User: The target is an Ig-like domain-containing protein from Osteoglossocephalai, possibly a single domain of it. The site mixes acidic and basic side chains with exposed leucines and valines. How can an antibody Fv cover the greasy patches while satisfying the charges beside them?

Target: MTVEWLRPDLTQANRLVHLYEGHKDRNEAQIKSYRGRTGLFKEELQKGNTSLKLSAVQPSDEGDYKCLIQSDGDVWVI

Starting Fv: VH: EVQLQESGTELVKPGASVKISCKASGYTSFIPEAHWVKQRPEQGLEWIGYIDLETGVIKYNEKFKVKATLTADQSSSTAYMQLNSLTSEDSAVYFCKRSPGGLAAPEYWGQGTTLTVSS VL: DIELTQSPSSLSASLGGKVTITCKASQDVSKLLGWYQHKPGKGPRLLIHYASSLQPGIPSRFRGSGSGRDYSFSISNLEGGDIATYYCLQLYLDVTFGGGTKLEIK

Folding the sequences together gives this model.
Amino acid sequence: MTVEWLRPDLTQANRLVHLYEGHKDRNEAQIKSYRGRTGLFKEELQKGNTSLKLSAVQPSDEGDYKCLIQSDGDVWVI
Amino acid sequence: EVQLQESGTELVKPGASVKISCKASGYTSFIPEAHWVKQRPEQGLEWIGYIDLETGVIKYNEKFKVKATLTADQSSSTAYMQLNSLTSEDSAVYFCKRSPGGLAAPEYWGQGTTLTVSS
Amino acid sequence: DIELTQSPSSLSASLGGKVTITCKASQDVSKLLGWYQHKPGKGPRLLIHYASSLQPGIPSRFRGSGSGRDYSFSISNLEGGDIATYYCLQLYLDVTFGGGTKLEIK
């Protein structure tokens, strides 16, 4: 199961808010302003809930968010 | 199944403009990003820019900002690239890629549009 | 602009062998780097995303690694179908490809 949270409204090349892949967070490529401030509810992933937890909210966090979910080669968009 | 329909081969004169297209059909709502890539013989790949058909966001490689203009029609899921003031340097294969926007998600590539600029 | 220096520019290797290609960025790209395969007459194909993760359907004999400015890509157990040009791509501040590596198999 792979979960990508993105900011498609940003004009910069890097739009990655949070990456969960291989049963762990992989946020090395995350937009710097989100570092340390994002997470998923890991117990909820098994139930299909991929909600993003965002702490220390800043005005620049306002925008459009997109979640891409992949499981066994299938892709879902939320 | 997602299918891409690109412009056919284009033969144009120096100084002219050309507009090439990339239409997605099938389940297209999850692939709003259209990227354009230039491939000249023996010179590798160059990224030109992208347009997001849902948000309207456009980003150009600065090298191509004057040469190329990206537009789109969201209702037909069609992306366009106009190339201006054509020279022999613009003779290349131009690829369209459609994607959801993340690198982990599947990408859909066209076969390429061959542009030949000759007198 | 971020430049990617890809080495070597060409390779020749034997069936069943292993090759390694490197990609050095002019600045830290924080693993926002992918690896593409490109065969003539076809569109490019993404193999590795976010430096080290395989795209769905890509065999594990393709591997990526690296961080910061220094990235590598390898193909083990080479097959005839691996004849292609391989590119790294970064999407950190802007979007650029490496110069490419042509792979030939004898």

Advisor: It needs nonpolar contact without burying charges that lack partners. All structures and binding effects here are computed predictions, not experimental measurements. H: and L: mark the heavy and light chains, unprefixed residues are the target's, and numbering is sequential along each chain.

Initially, H:E33 and H:Y50 hold R15, CDR-H3 lies across E4, L68 and V75, and CDR-L2 meets L19, E21 and R26. Each candidate is compared with the parent, the best design so far.

User: Is H:T55S/H:G102Y/L:D94Y favourable or unfavourable for binding?

Advisor: Strongly unfavourable, by prediction. In the parent, H:G102 grazes E4, L6 and L68, while H:T55 and L:D94 skim P8 and A13. The candidate cannot be placed reliably, so crowding by the tyrosine at H:102 is only a guess.

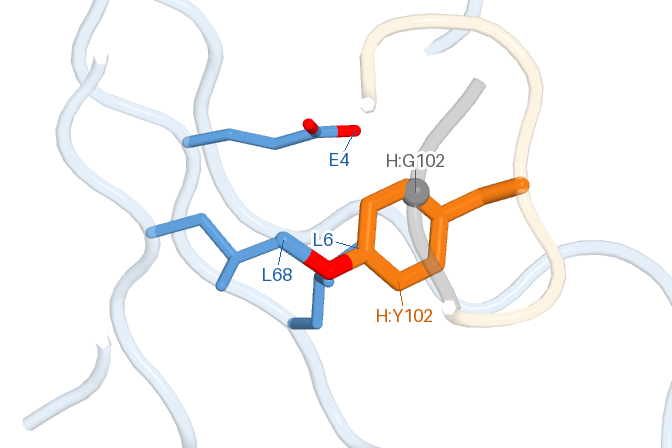
H:G102Y near E4, L6 and L68, with the old side chain gray, the new one orange and target residues blue. Dashes in these pictures mark polar contacts in a single prediction; the discussion ignores those that don't recur across predictions.

User: Is H:L103A/H:P106V affinity-enhancing, affinity-reducing or neutral?

Advisor: Predicted to be sharply affinity-reducing. H:A103 stays marginal to E4 and H:V106 still rests on V75, but the H:A104 backbone loses its hydrogen bond to Q70. Proline's rigidity or leucine's bulk may help shape the loop.

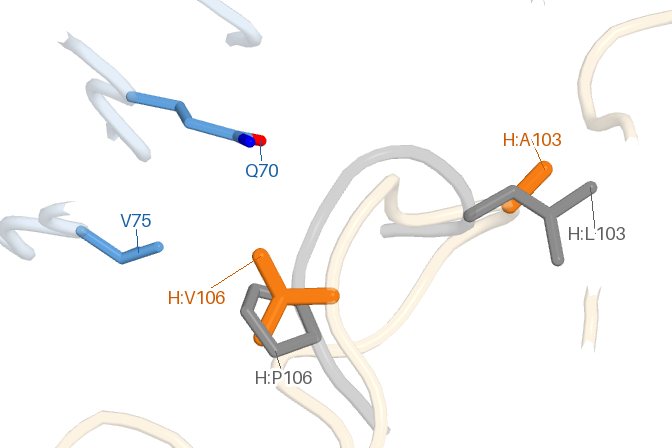
H:P106V and H:L103A, with Q70 and V75.

User: Briefly, H:L103A/H:A104D/L:Y92L and binding?

Advisor: Impairs it, in the model. H:A104 lies against E4 and bonds to Q70, whereas aspartate meets T2 and sits near the acidic E4 and E21. Repulsion plausibly outweighs the new backbone bonds from H:A103 to E4 and L:L92 to N14.

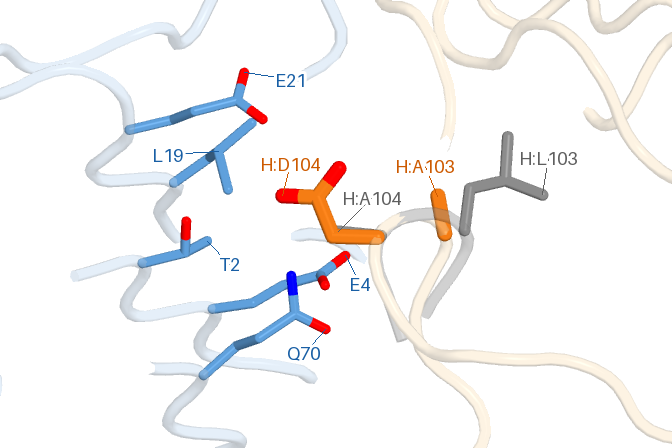
H:A104D and H:L103A, with T2, E4, E21 and Q70.

User: Is L:Y92S/L:L93E likely to strengthen binding?

Advisor: Yes, that is the prediction, and this becomes the parent. Both positions remain peripheral, near A13, and L:92 no longer grazes K32. The H:A104 backbone gains a bond to E4, while L:Y50 shifts from E4 and L16 to R26. The benefit may be indirect, since the mutated residues' own contacts do not explain it.

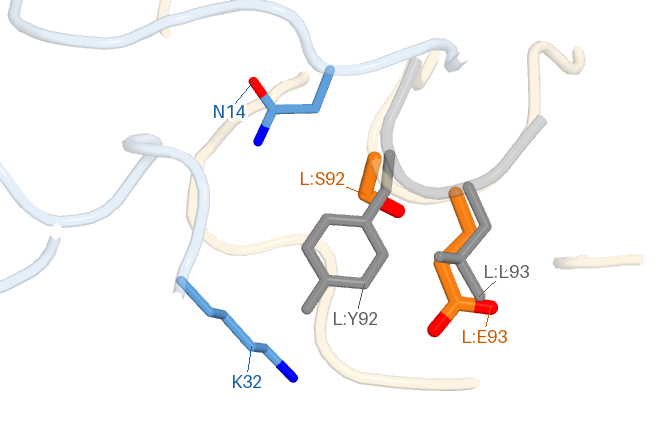
L:Y92S and L:L93E, with N14 and K32.

User: Is the effect of H:E54K/L:S30G/L:D94E on affinity enhancing, neutral or detrimental?

Advisor: Detrimental, as computed. Glycine gives up the packing of L:S30 against E28, and H:K54 loses the glutamate's faint contact with K66, perhaps through repulsion between lysines. L:94 still only skims A13.

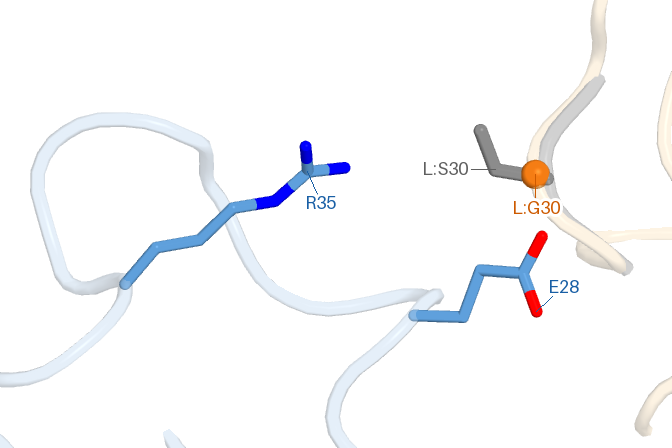
L:S30G, with E28 and R35.

User: Does H:G101S/H:G102S bind more tightly than the parent?

Advisor: No, it is expected to bind far less tightly. Where the glycines only brush the target, H:S101 contacts R15 and H:S102 hydrogen-bonds to E4. However, the H:P100 backbone releases K66, and CDR-H2 loses packing on D9 and Q12. Even small side chains may displace this loop.

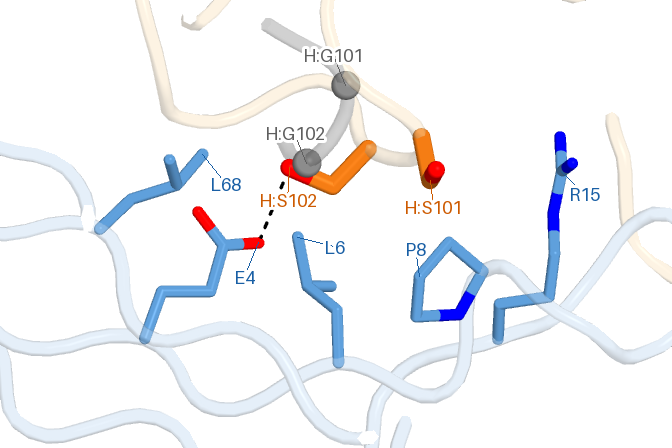
H:G102S and H:G101S, with E4, L6, R15 and L68.

User: Would H:I58G/H:L103Y be favourable or unfavourable?

Advisor: Unfavourable, in the prediction. H:Y103 keeps the backbone bond to E4 and adds bonds to the A13 and R15 backbones, but L:H49 loses packing on E21, as does L:Y50 on R26. H:58 hardly reaches T11 either way, though glycine might loosen CDR-H2. Extra hydrogen bonds do not guarantee a gain.

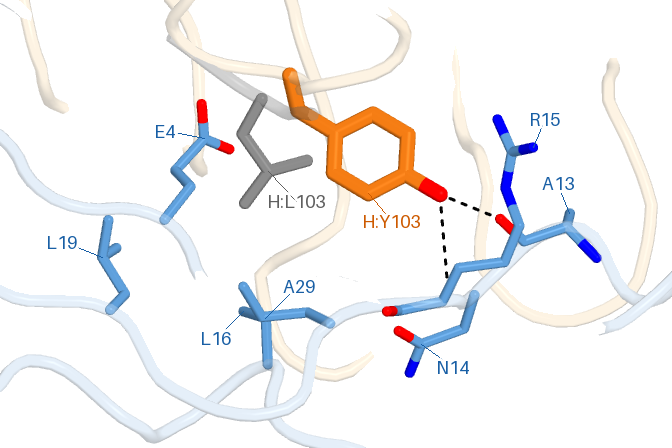
H:L103Y, with E4, A13, R15 and L16.

User: How would you classify H:P100I/L:Y50L for affinity?

Advisor: Affinity-reducing, as modelled. H:I100 preserves proline's contacts with K66 and L68. L:Y50 spans L19, R26 and A29, while leucine retains only R26, suggesting that the broad ring covers this patch better.

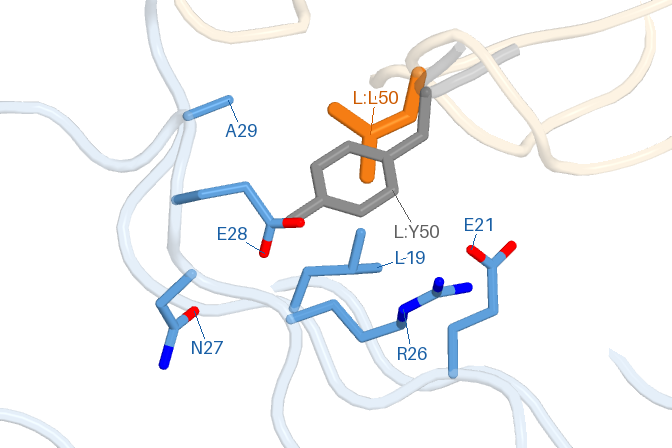
L:Y50L, with L19, R26 and A29.

User: In short, what does H:G102T/H:P106G do to binding?

Advisor: It is predicted to impair it severely. Threonine bonds to E4 and presses against E4 and L6, which glycine merely brushes, but H:G106 abandons V75. Backbone bonds from H:P100 to K66 and from H:L103 and H:A104 to E4 disappear, so the loop probably sits differently.

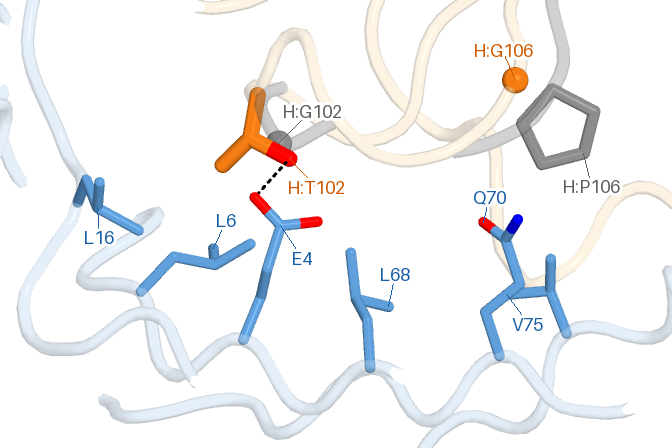
H:G102T and H:P106G, with E4, L6, Q70 and V75.

User: Is H:F30I/H:T55S/L:S30K likely to strengthen binding?

Advisor: No, it is expected to weaken it. H:I30 packs more closely on V77, but H:S55 drifts from P8 and L:K30 loses serine's packing on E28 without forming a salt bridge. CDR-H2 also sheds packing from H:Y50 on R15 and H:V57 on D9 and T11, which new contacts elsewhere apparently cannot offset.

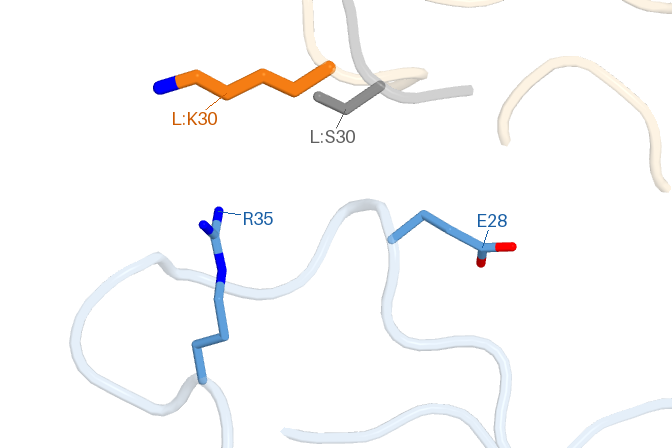
L:S30K, with E28 and R35.

User: Enhancing, neutral or detrimental for affinity: H:E54Q/L:Y50D/L:S92F?

Advisor: Highly detrimental, by computation. L:D50 forfeits the ring's contacts with L19, R26 and A29 and brings negative charge near E21, a plausible double cost. The other mutations lose only faint contacts, with K66 and A13.

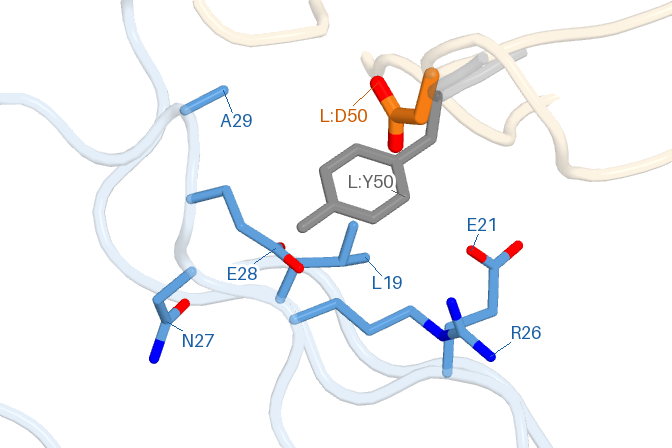
L:Y50D, with L19, E21, R26 and A29.

User: Does H:G102R/L:Y50E/L:L91I hold the target more tightly than the parent?

Advisor: No, much less tightly in the prediction. No dependable bound arrangement emerges, so the new contacts are unknown. Arginine may crowd the glycine's place by L6 and L68, and glutamate removes the ring that covers L19 and A29.

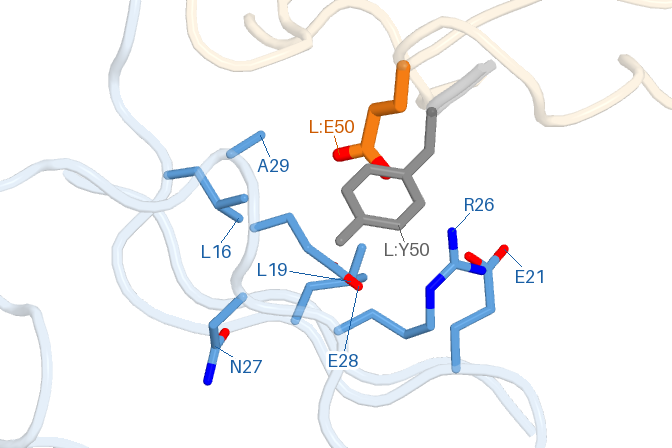
L:Y50E, with L19, E21, R26 and A29.

User: Is H:A34S/H:L103F/H:A104G favourable or unfavourable?

Advisor: Neither; it looks neutral in the model, and the parent stays. H:34 makes no lasting contact either way. H:F103 keeps the backbone bond to E4, while H:G104 keeps Q70 but releases E4. L:Y50 trades R26 for E4 and L16, so gains and losses may cancel.

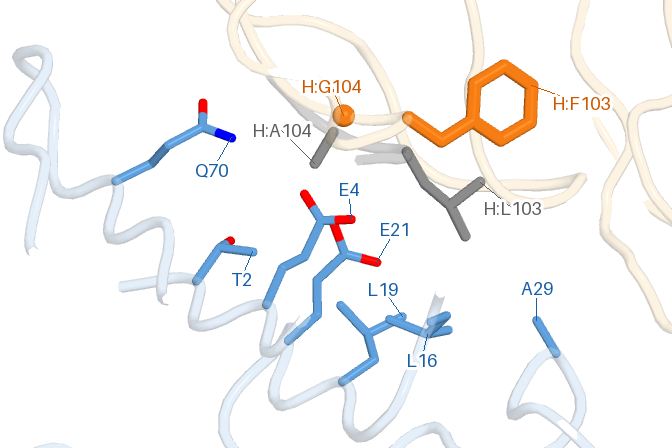
H:A104G and H:L103F, with E4, L16, L19 and Q70.

User: Is L:S52Y/L:L91M affinity-enhancing, affinity-reducing or neutral?

Advisor: Predicted to be affinity-enhancing, so it becomes the parent. L:S52 has no stable contact, whereas tyrosine both hydrogen-bonds to R26 and lies against it. An aromatic ring with a hydroxyl suits arginine's flat, polar end. That is the likelier explanation, although L:M91, which skims A13 and N14 as leucine does, may contribute.

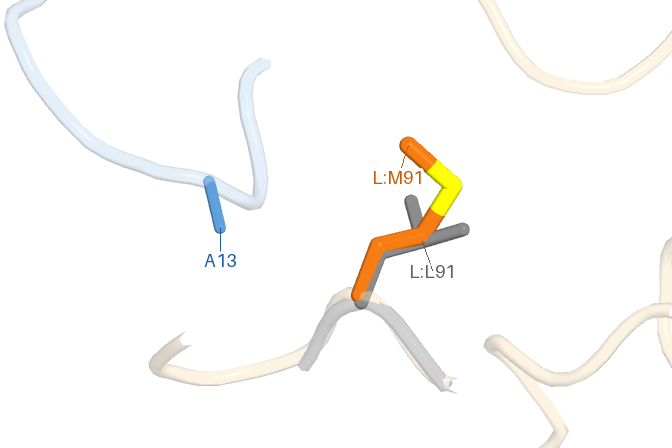
L:L91M, with A13.

User: Briefly, H:L103F/H:A105G/L:P56Q and binding?

Advisor: Improves it, as computed, and these mutations carry forward. H:F103 retains the backbone bond to E4, H:G105 stops grazing L68, and L:Q56 rests on G73 as proline does. L:Y50 gains contact with E4 and L16, and L:D28 no longer sits close to the like-charged E28. These indirect shifts may outweigh losing H:A104's bond to Q70 and H:T55's packing on P8.

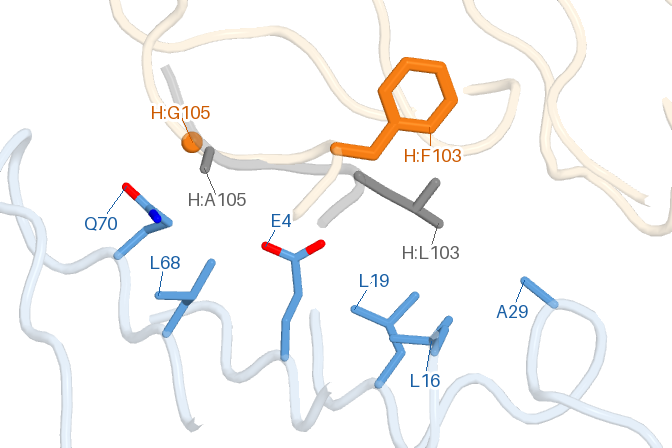
H:L103F and H:A105G, with E4, L16, L68 and Q70.

User: Is H:P106N/L:S53A likely to strengthen binding?

Advisor: No, the model has it weakening greatly. Asparagine loses proline's nonpolar contact with V75, and alanine lacks the hydroxyl that bonds to E21. L:H49 also loses its bond to E21, and a new one from L:Y52 seems insufficient compensation.

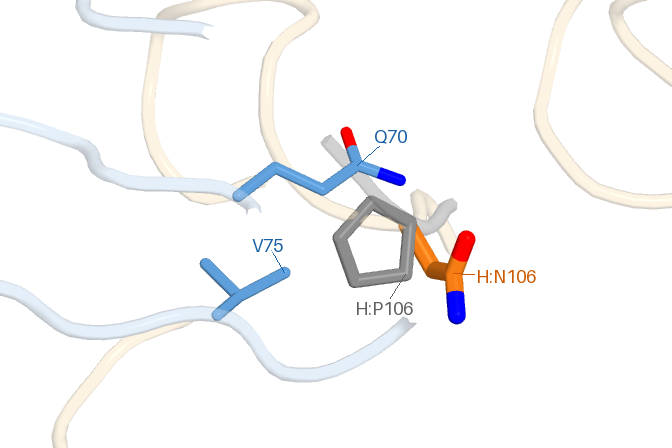
H:P106N, with Q70 and V75.

User: How do you classify the effect of H:P100K/L:S92L on affinity?

Advisor: Detrimental, by prediction. Both positions keep their backbone bonds, to K66 and N14 respectively, and H:K100 reaches V75 as well as L68. H:F30 loses V75 and H:K59 loses A13, but the contacts give no clear cause. Proline's constraint on the loop may matter.

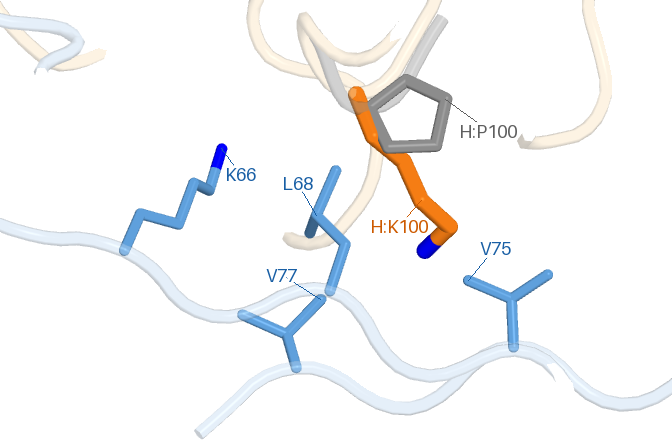
H:P100K, with K66, L68, V75 and V77.

User: Does H:F103M/L:S53A/L:D94W bind more tightly than the parent?

Advisor: No, far less tightly, as modelled. H:M103 keeps the backbone bond to E4, and L:94 still just skims A13. L:A53 again loses the bond to E21, with L:Y52 stepping in, while L:S92 releases N14 and H:K59 leaves Q12 and A13. The repeat points toward L:S53A without isolating it.

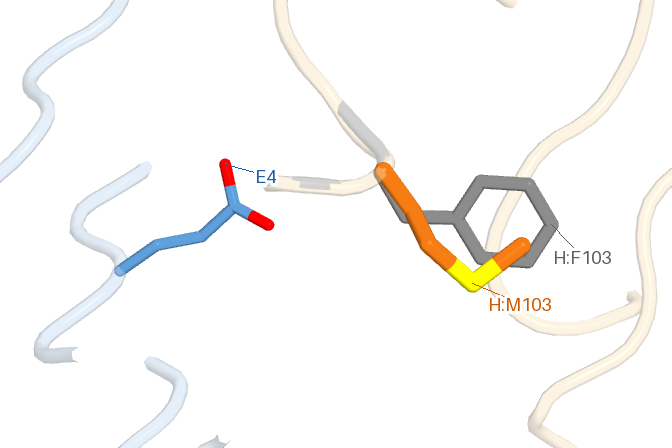
H:F103M, with E4.

User: Which design is best overall?

Advisor: The one carrying H:L103F/H:A105G and L:S52Y/L:P56Q/L:L91M/L:Y92S/L:L93E. It is predicted to bind far better than the starting Fv, with a confidently modelled interface.

Final Fv: VH: EVQLQESGTELVKPGASVKISCKASGYTSFIPEAHWVKQRPEQGLEWIGYIDLETGVIKYNEKFKVKATLTADQSSSTAYMQLNSLTSEDSAVYFCKRSPGGFAGPEYWGQGTTLTVSS VL: DIELTQSPSSLSASLGGKVTITCKASQDVSKLLGWYQHKPGKGPRLLIHYAYSLQQGIPSRFRGSGSGRDYSFSISNLEGGDIATYYCLQMSEDVTFGGGTKLEIK

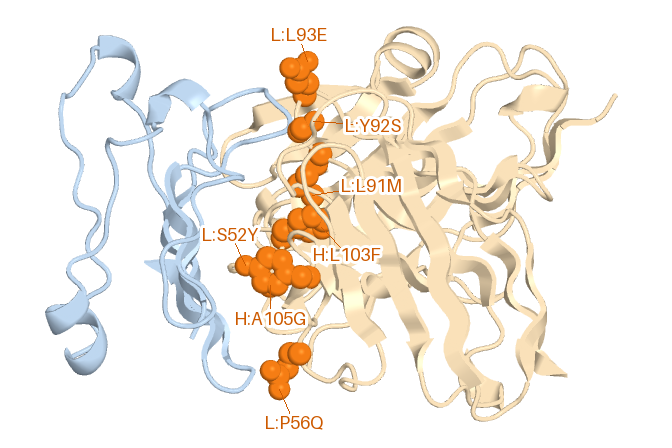
The whole final complex, with the target pale blue, the binder pale orange and side chains that differ from the start as orange spheres.

User: What does this target want from a binder?

Advisor: The predictions favour a CDR-H3 that meets target charges with its backbone: H:P100 to K66, and H:F103 and H:A104 to E4. Nonpolar rings cover the greasy strand residues, with H:P100 on L68 and H:P106 and H:F30 on V75.

In the light chain, they favour tyrosine at L:50 over E4, L16, L19 and A29, tyrosine at L:52 against R26, and hydrogen-bonding partners for E21 at L:H49 and L:S53. A small serine at L:92 accompanies a backbone bond to N14. The salt bridges from H:E33 to R15 and L:K31 to E28 also appear in the final interface, as do the contacts of H:Y50, H:V57 and L:L32, though no candidate tests them.

Because mutations always come in groups, lessons about single positions are inferences. The predictions argue most strongly against replacing H:G102 or H:P106, removing the L:S53 hydroxyl, or putting an acid at L:50. They also disfavour an acid at H:104, near E4 and E21, and new side-chain contacts that come at the cost of the loop's backbone bonds.